Target: the surface-adhesin protein E-like domain-containing protein from Paraburkholderia.

Target sequence: MKKRIVLAMLVASAVAQAAEWQVVSLDATVNSAIEKTMLKRHGSHVLVWERRDYAKLQFTRQGDAYDEALMREDIDCANDTMKFLSMKMTAGGKEVSSVDQETPTMQIQPDSLAYSVERAVCTP

Starting nanobody (numbered sequentially along the chain, as is the target): QVQLQESGGGLVQAGGSLRLSCAASGRTFSIDYMGWFRQAPGTEREFVAAIGTEFLNTYYADSVKGRFTISIDKAKNTVYLQMNSLKPEDTAVYYCAAIIVDPFGNNYYYWGQGTQVTVSS

Computed backbone of the complex, before any changes:
Amino acid sequence: MKKRIVLAMLVASAVAQAAEWQVVSLDATVNSAIEKTMLKRHGSHVLVWERRDYAKLQFTRQGDAYDEALMREDIDCANDTMKFLSMKMTAGGKEVSSVDQETPTMQIQPDSLAYSVERAVCTP
Amino acid sequence: QVQLQESGGGLVQAGGSLRLSCAASGRTFSIDYMGWFRQAPGTEREFVAAIGTEFLNTYYADSVKGRFTISIDKAKNTVYLQMNSLKPEDTAVYYCAAIIVDPFGNNYYYWGQGTQVTVSS
């Protein structure tokens, strides 16, 4: 009779890391936060998740209303440019629209919301 | 720029009706939504109603559903709010809003000066 040795696998606790949101802008119209655990740096570029929570109801051109957006962004820290890679729009915690087509590259304007994100992710 | 001119506010008894108007002028061709917000003293401005300029889809705050009706005359660039069964809690400054939605889904709000609505008990 061959004895099977059962190796107890030490399952390193794959406790799924909860998202870590850092508020980068807080005003009467919109709260913005970035997700800290999933920042990806490639050269001068940083890929980041931003969540916006709107005080005022937002609309799509297709006739949906939303109050929260989750955006994937590509920030170029060297040239002060950015583009959105995707956007998911939700209302009451439920997705109502999404855009997966990236935008053209845009110049980040001083004192804009994108500037607050850039400052938060481009600081070494 | 977009300019907005509200009219039709005033004093009314509870249970009464008012009709607000808001005429838009300037760069009106890009307006995607027009709507109404209100603000009572000591509170934040709150959503009341909106209408899409292309599809005429409407949105109402729960507190006004069934009592208020938003409509638009696109030829005049004018939005209306018919307010029926008015209550004292409807007392506020009512602001017209024009909303431009960019191709990426960002909303830009333009505001009128506001018109006072007072509902006495």
């Amino acid at each position: 009779m061959k004895k099977r040795i059962v190796l107890a696998m030490l399952v390193a606790s794959a406790v799924a890391q909860a998202a870590e949101w850092q508020v980068v802008s807080l005003d009467a119209t919109v709260n913005s936060a970035i997700e800290k655990t999933m920042l990806k740096r490639h050269g001068s570029h940083v890929l980041v998740w931003e969540r916006r929570d709107y005080a005022k109801l937002q609309f799509t051109r297709q006739g949906d209303a939303y109050d929260e957006a989750l955006m994937r962004e590509d920030i170029d820290c060297a040239n002060d440019t950015m583009k959105f890679l995707s956007m998911k729009m939700t209302a009451g915690g439920k997705e109502v629209s999404s855009v997966d087509q990236e935008t053209p590259t845009m110049q980040i304007q001083p004192d804009s919301l994108a500037y607050s994100v850039e400052r938060a992710v481009c600081t070494p | 720029q977009v300019q907005l001119q509200e009219s039709g506010g005033g004093l009314v008894q509870a249970g009464g009706s008012l009709r607000l108007s808001c005429a838009a002028s300037g760069r009106t061709f890009s307006i995607d939504y027009m709507g109404w917000f209100r603000q009572a003293p000591g509170t934040e401005r709150e959503f009341v109603a909106a209408i899409g300029t292309e599809f005429l889809n409407t949105y109402y705050a729960d507190s006004v559903k069934g009592r208020f009706t938003i409509s638009i005359d696109k030829a005049k660039n004018t939005v209306y709010l018919q307010m029926n069964s008015l209550k004292p809690e409807d007392t506020a400054v009512y602001y017209c809003a024009a909303i431009i939605v960019d191709p990426f889904g960002n909303n830009y709000y333009y505001w009128g000066q506001g018109t006072q609505v007072t509902v006495s008990s």

All structures here were computed, and whether a mutation raised or lowered binding was a prediction that no experiment confirmed.

## Trial 1: G52N

For variant G52N, predicted target affinity was lower than for the baseline, meaning the best design so far, here the starting nanobody. G52, in the binder's CDR2, had no stable contact with the target, and with asparagine there the complex could not be modelled reliably. The contacts did not explain this. Glycine takes little room and allows unusual backbone angles, and CDR2 may have depended on either property. The mutation was dropped.

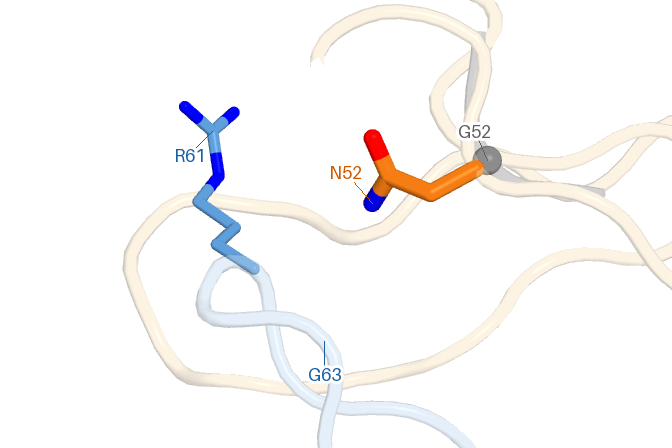
G52N near target R61 and G63, with the old side chain in gray, the new one in orange and target residues in blue. These views use one predicted model apiece and draw its polar contacts as dashes; the text counts only contacts that most of the models share.

## Trial 2: V101E

The V101E variant was predicted to bind less strongly than the baseline. In CDR3, V101 lay against target F59, T60 and R61, and its backbone hydrogen-bonded to R61. A glutamate might seem a natural partner for that arginine, but the variant had no dependable binding pose. A longer, charged side chain was probably a poor substitute for a compact one in this close fit. Valine stayed.

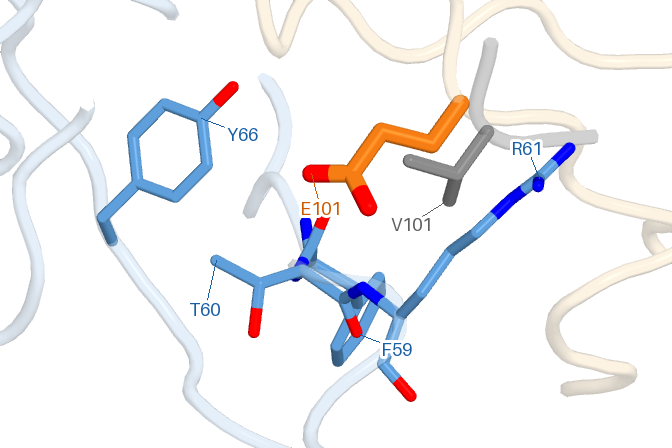
V101E laid onto the earlier design's pose, with target F59, T60, R61 and Y66.

## Trial 3: G105S

Bearing the G105S substitution, the binder was predicted to bind the target with roughly unchanged strength. The backbone of G105, in CDR3, had hydrogen-bonded to target Y66, whereas serine only grazed target R52 and Y54.

Elsewhere, binder Y59 gained contact with target G63, binder N106 with target Y54, and the backbone of binder N107 bonded to target Q58. Hydrogen bonds from binder N57 to target G63 and from binder V101 to target R61 were lost. Gains and losses seemed to cancel, and the baseline stood.

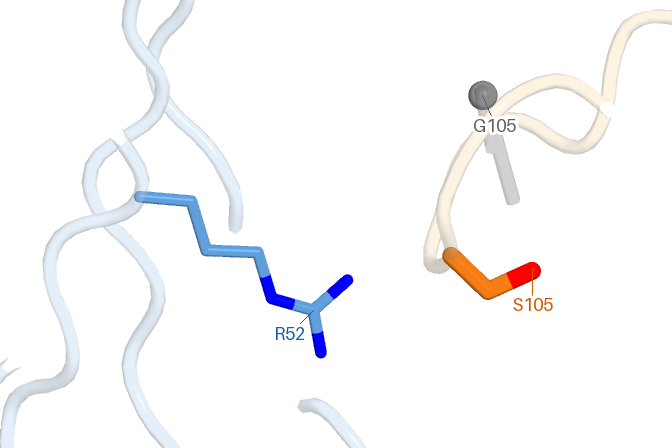
G105S beside target R52, with the old binder laid onto the new pose.

## Trial 4: N106Y

One would expect the N106Y variant, compared with the baseline, to bind the target more weakly. N106 in CDR3 had only brushed target R52. Tyrosine can stack against arginine, but this variant could not be placed on the target with any certainty. So faint an original contact did little to explain the result, though the ring may have been too bulky for the loop. N106 was kept.

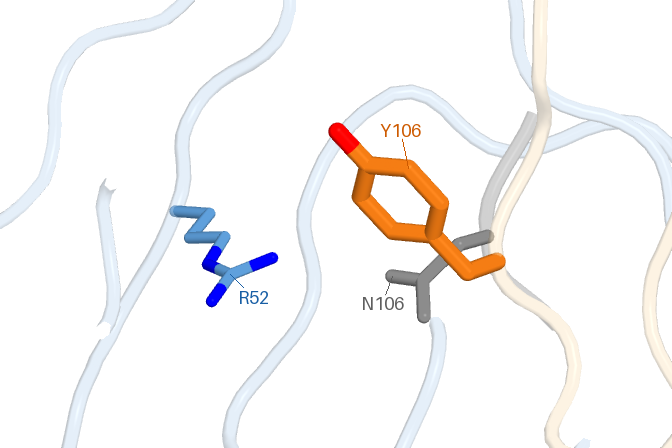
N106Y with target R52.

## Trial 5: I99H

Variant I99H had a lower predicted affinity than the baseline. I99 in CDR3 was one of the binder side chains gathered around target F59, along with Y33, A50, Y59 and V101. With histidine, no trustworthy pose emerged. A flat, polar imidazole was likely a worse neighbour for the phenyl ring than a branched hydrocarbon, and the mutation was discarded.

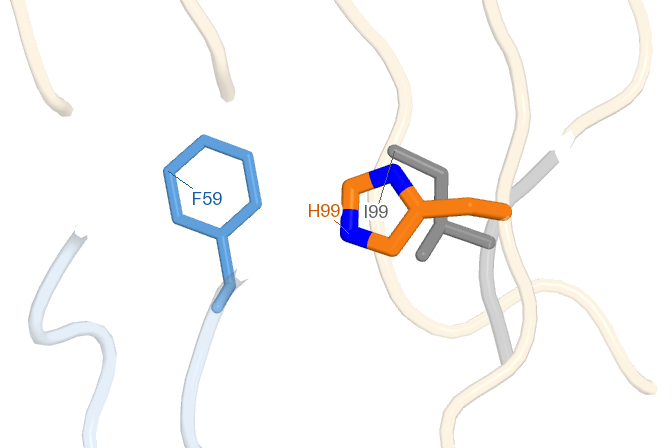
I99H with target F59.

## Trial 6: Y59I

The Y59I variant was expected to bind less strongly than the baseline. Binder Y59, in CDR2, rested on target F59 and A65 and hydrogen-bonded to the backbone of target G63. Isoleucine has neither the ring nor the hydroxyl, and it branches close to the backbone. Because the variant's pose was uncertain, it was unclear which difference mattered. Tyrosine remained in the baseline.

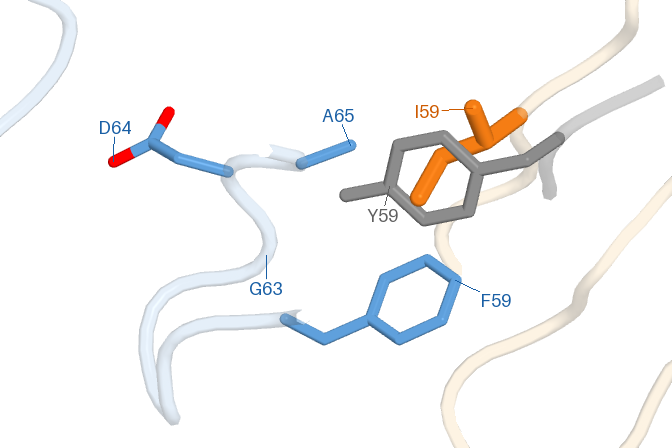
Y59I with target F59, G63, D64 and A65.

## Trial 7: G105D

With the G105D substitution, the binder was predicted to hold the target about as strongly as the baseline did. In place of glycine's backbone hydrogen bond to target Y66, the aspartate formed a salt bridge with target R52. Binder D32 also paired with target R61, and binder N106 lay against and hydrogen-bonded to target Y54, while binder N57 lost its bond to the backbone of target G63.

Salt bridges near solvent often earn little, since both charges must shed water, which may be why the new pairs brought no clear gain. Position 105 tolerated both small polar replacements, but glycine was retained.

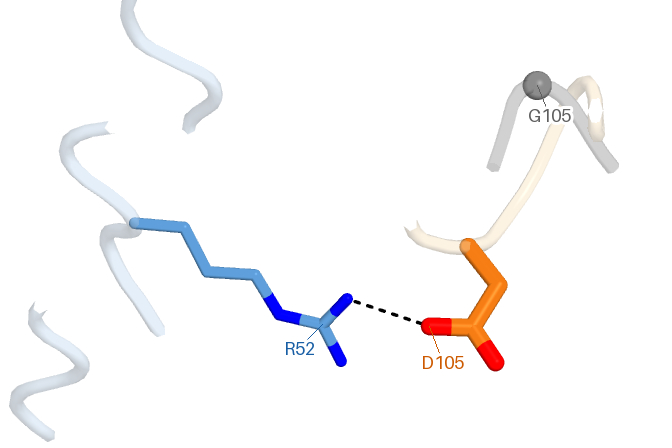
G105D beside target R52, with the old binder laid onto the new pose.

## Trial 8: A50E

Relative to the baseline, one would expect weaker binding from the A50E variant. The methyl group of A50, in CDR2, sat against target F59. Glutamate would bring extra bulk and a charge into that hydrophobic cluster, which plausibly explained why no convincing complex was obtained. Alanine stayed.

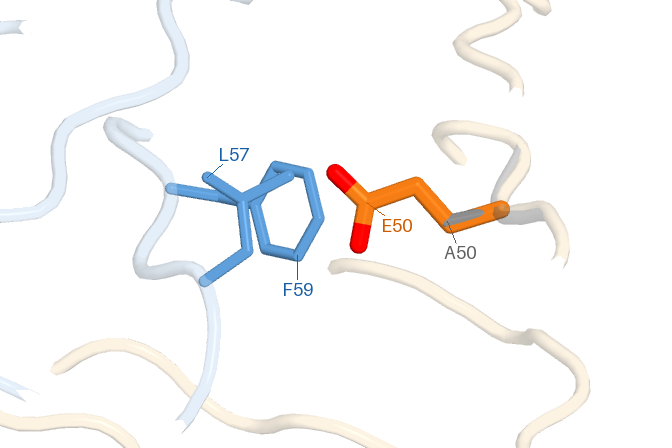
A50E laid onto the earlier design's pose, with target L57 and F59.

## Trial 9: Y33V

For variant Y33V, predicted affinity was higher than for the baseline. Y33 in CDR1 had leaned on target F59 and hydrogen-bonded to the backbone of target T60 and G63. Valine kept the contact with F59 and gave up the hydrogen bonds.

The surrounding interface shifted. Binder F55 came to rest on target Q62, binder N57 bonded to the Q62 backbone, and binder Y59 met target G63. Binder Y59 and V101 both left target F59, and binder G105 lost its bond to target Y66. The smaller side chain may have let CDR2 settle onto the target's R61–Q62 turn, a fit apparently worth more than the lost bonds. Y33V entered the baseline.

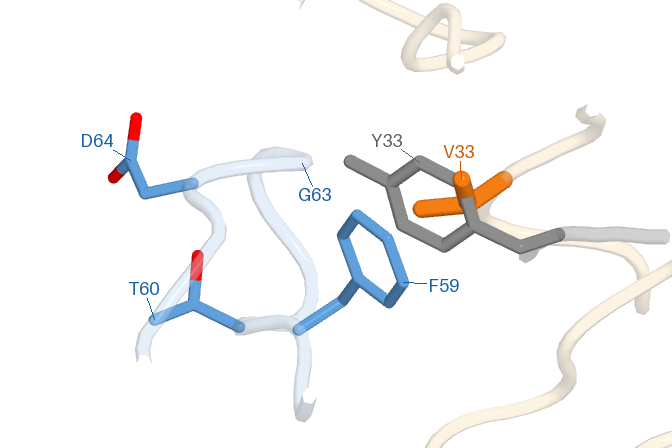
Y33V with target F59, T60, G63 and D64.

## Trial 10: V101M

The V101M variant was predicted to bind less strongly than the new baseline. Binder V101 now contacted target T60 and R61 and still bonded to R61 through its backbone. Methionine, like glutamate before it, left the pose unresolved. Since methionine is uncharged, charge alone could not account for both results, and the position more likely needed a short, branched side chain to hold the loop in place. Valine was again kept.

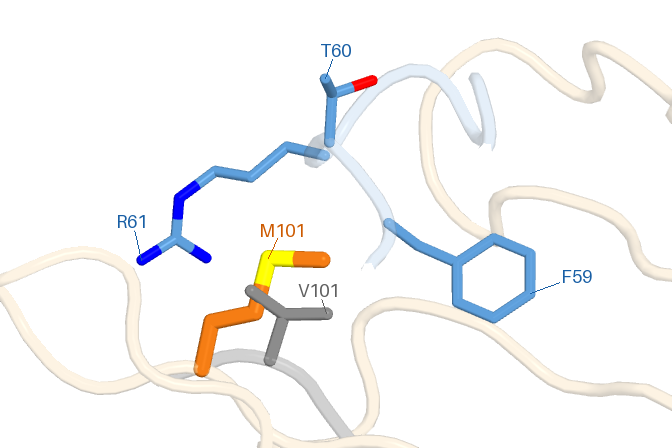
V101M with target F59, T60 and R61.

## Trial 11: F104Y

Bearing the F104Y substitution, the binder was predicted to bind the target more strongly. In the baseline, F104 of CDR3 contacted only target M106. Tyrosine kept that contact and also lay along target T103 and P104, in the same loop. Aromatic rings pack well against proline and methionine, and the added hydroxyl may have favored a position covering more of the loop, although no hydrogen bond was seen for it in this model. The mutation was carried forward.

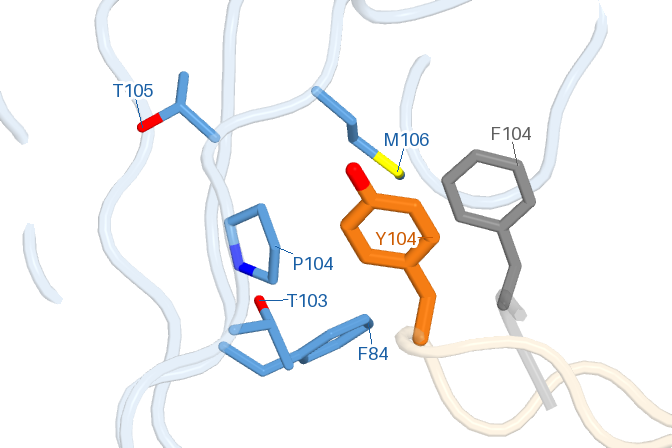
F104Y with target F84, T103, P104, T105 and M106.

## Trial 12: N57H

One would expect the N57H variant to bind more weakly than the baseline. Binder N57, in CDR2, had hydrogen-bonded to the backbone of target Q62 and G63. Histidine bonded to target D64 instead, while binder Y59 lost its packing and hydrogen bond with D64 and picked up contact with target L57. The small amide seemed better suited to the exposed backbone of the turn than a ring that drew the interaction away from it. N57 remained.

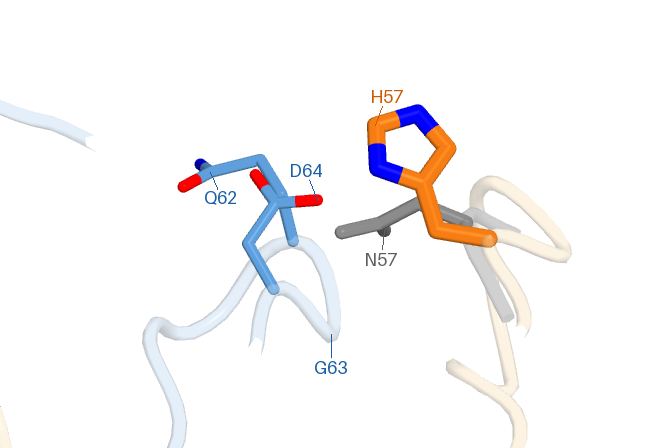
N57H with target Q62, G63 and D64.

## Trial 13: Y59L

Variant Y59L had a higher predicted affinity than the baseline. By this stage binder Y59 lay on target G63 and D64 and hydrogen-bonded to D64. Leucine gave all of this up and only skimmed target A65, so the contacts did not explain the gain.

The contrast with Y59I could reflect leucine branching farther from the backbone. However, isoleucine had been tested before Y33V, when the tyrosine still touched target F59, so the changed setting could equally have been responsible. Y59L joined the baseline.

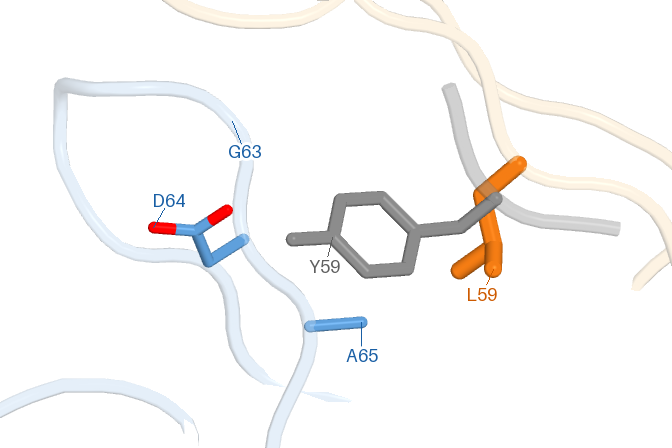
Y59L with target G63, D64 and A65.

## Trial 14: P103I

The P103I variant was expected to bind more strongly than the baseline. Binder P103, in CDR3, had made only marginal contact with target T103. Isoleucine packed against target P104, and the neighbouring binder Y104 gained a hydrogen bond to the P104 backbone. A salt bridge between binder D32 and target R61, present in the baseline, was lost.

Replacing proline both added hydrophobic reach and freed the backbone, and either could have seated CDR3 better on the target loop. That apparently outweighed the charge pair, and the mutation was adopted.

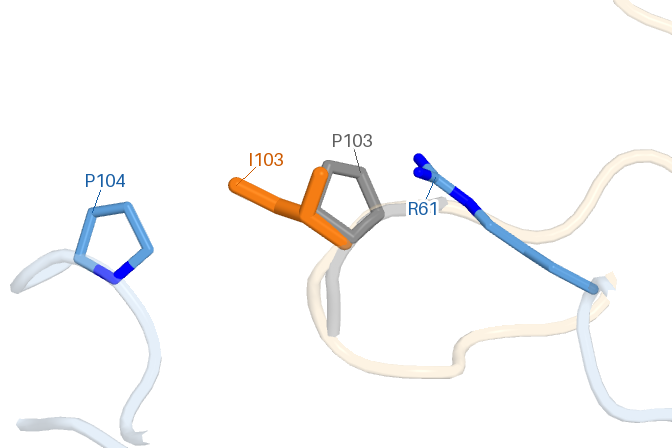
P103I with target R61 and P104.

## Trial 15: Y104S

Carrying the Y104S substitution, the binder was predicted to bind the target far less strongly. Binder Y104 had been nestled against target F84, T103 and M106, with its hydrogen bond to the backbone of target P104. Serine retained only a glancing contact with M106. A hydroxyl on so short a side chain presumably could neither fill the hydrophobic site nor reach that backbone. Tyrosine stayed.

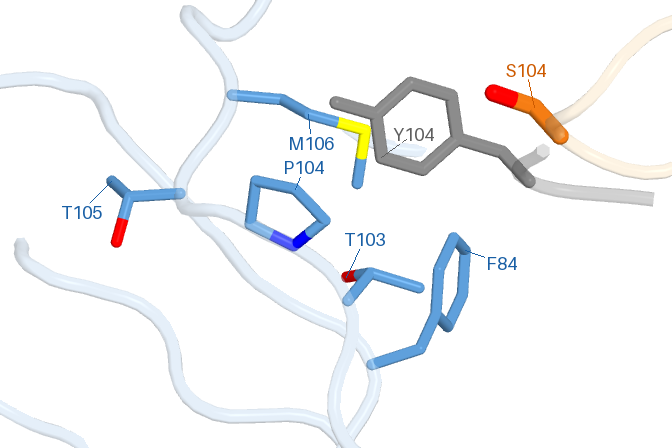
Y104S with target F84, T103, P104, T105 and M106.

## Trial 16: Y104F

Compared with the baseline, one would expect the Y104F variant to bind more weakly. Phenylalanine at binder position 104 still packed against target F84, T103, P104 and M106, but could not hydrogen-bond to the P104 backbone. Read alongside the much larger loss with serine, this suggested that the ring supplied most of the benefit and the hydroxyl added to it. Y104 was retained.

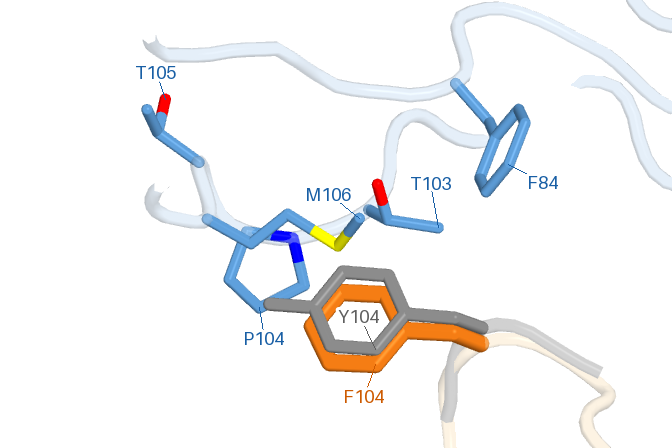
Y104F with target F84, T103, P104, T105 and M106.

## Final design

The best design overall carried Y33V, Y59L, P103I and F104Y. It was predicted to bind far more strongly than the starting nanobody, and its interface was modelled with confidence.

Final sequence: QVQLQESGGGLVQAGGSLRLSCAASGRTFSIDVMGWFRQAPGTEREFVAAIGTEFLNTLYADSVKGRFTISIDKAKNTVYLQMNSLKPEDTAVYYCAAIIVDIYGNNYYYWGQGTQVTVSS

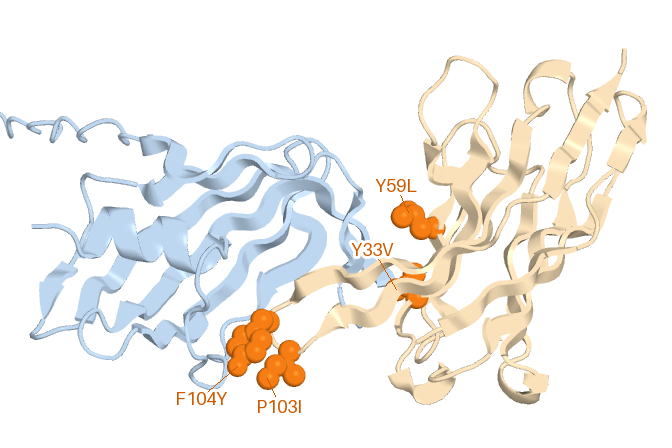
The whole final complex, with the target in pale blue, the binder in pale orange and the side chains that differ from the start as orange spheres.

## What the predictions favored

The interface centred on the target's strand from L57 to T60 and the turn after it. Around target F59, the predictions favored compact nonpolar side chains: binder V33, A50 and I99. Beside target T60 and R61 they favored the short, branched V101. At target Q62, binder F55 supplied packing and the small amide of N57 bonded to the backbone. Binder N107 and Y109 hydrogen-bonded to the strand's backbone and F47 covered target L57, though none of these was varied.

A second site, formed by target F84, T103, P104 and M106, favored an aromatic ring with a hydroxyl at binder position 104 and a hydrophobic isoleucine at 103. Leucine was preferred at binder position 59 once V33 was present, for reasons the contacts left open.

The predictions argued against charged or polar replacements around target F59, longer side chains at binder position 101, histidine at 57, asparagine at 52, tyrosine at 106 and, above all, removal of the ring at 104. Added salt bridges to target R52 and R61 brought no clear predicted gain, and close fit appeared to count for more than the number of polar contacts.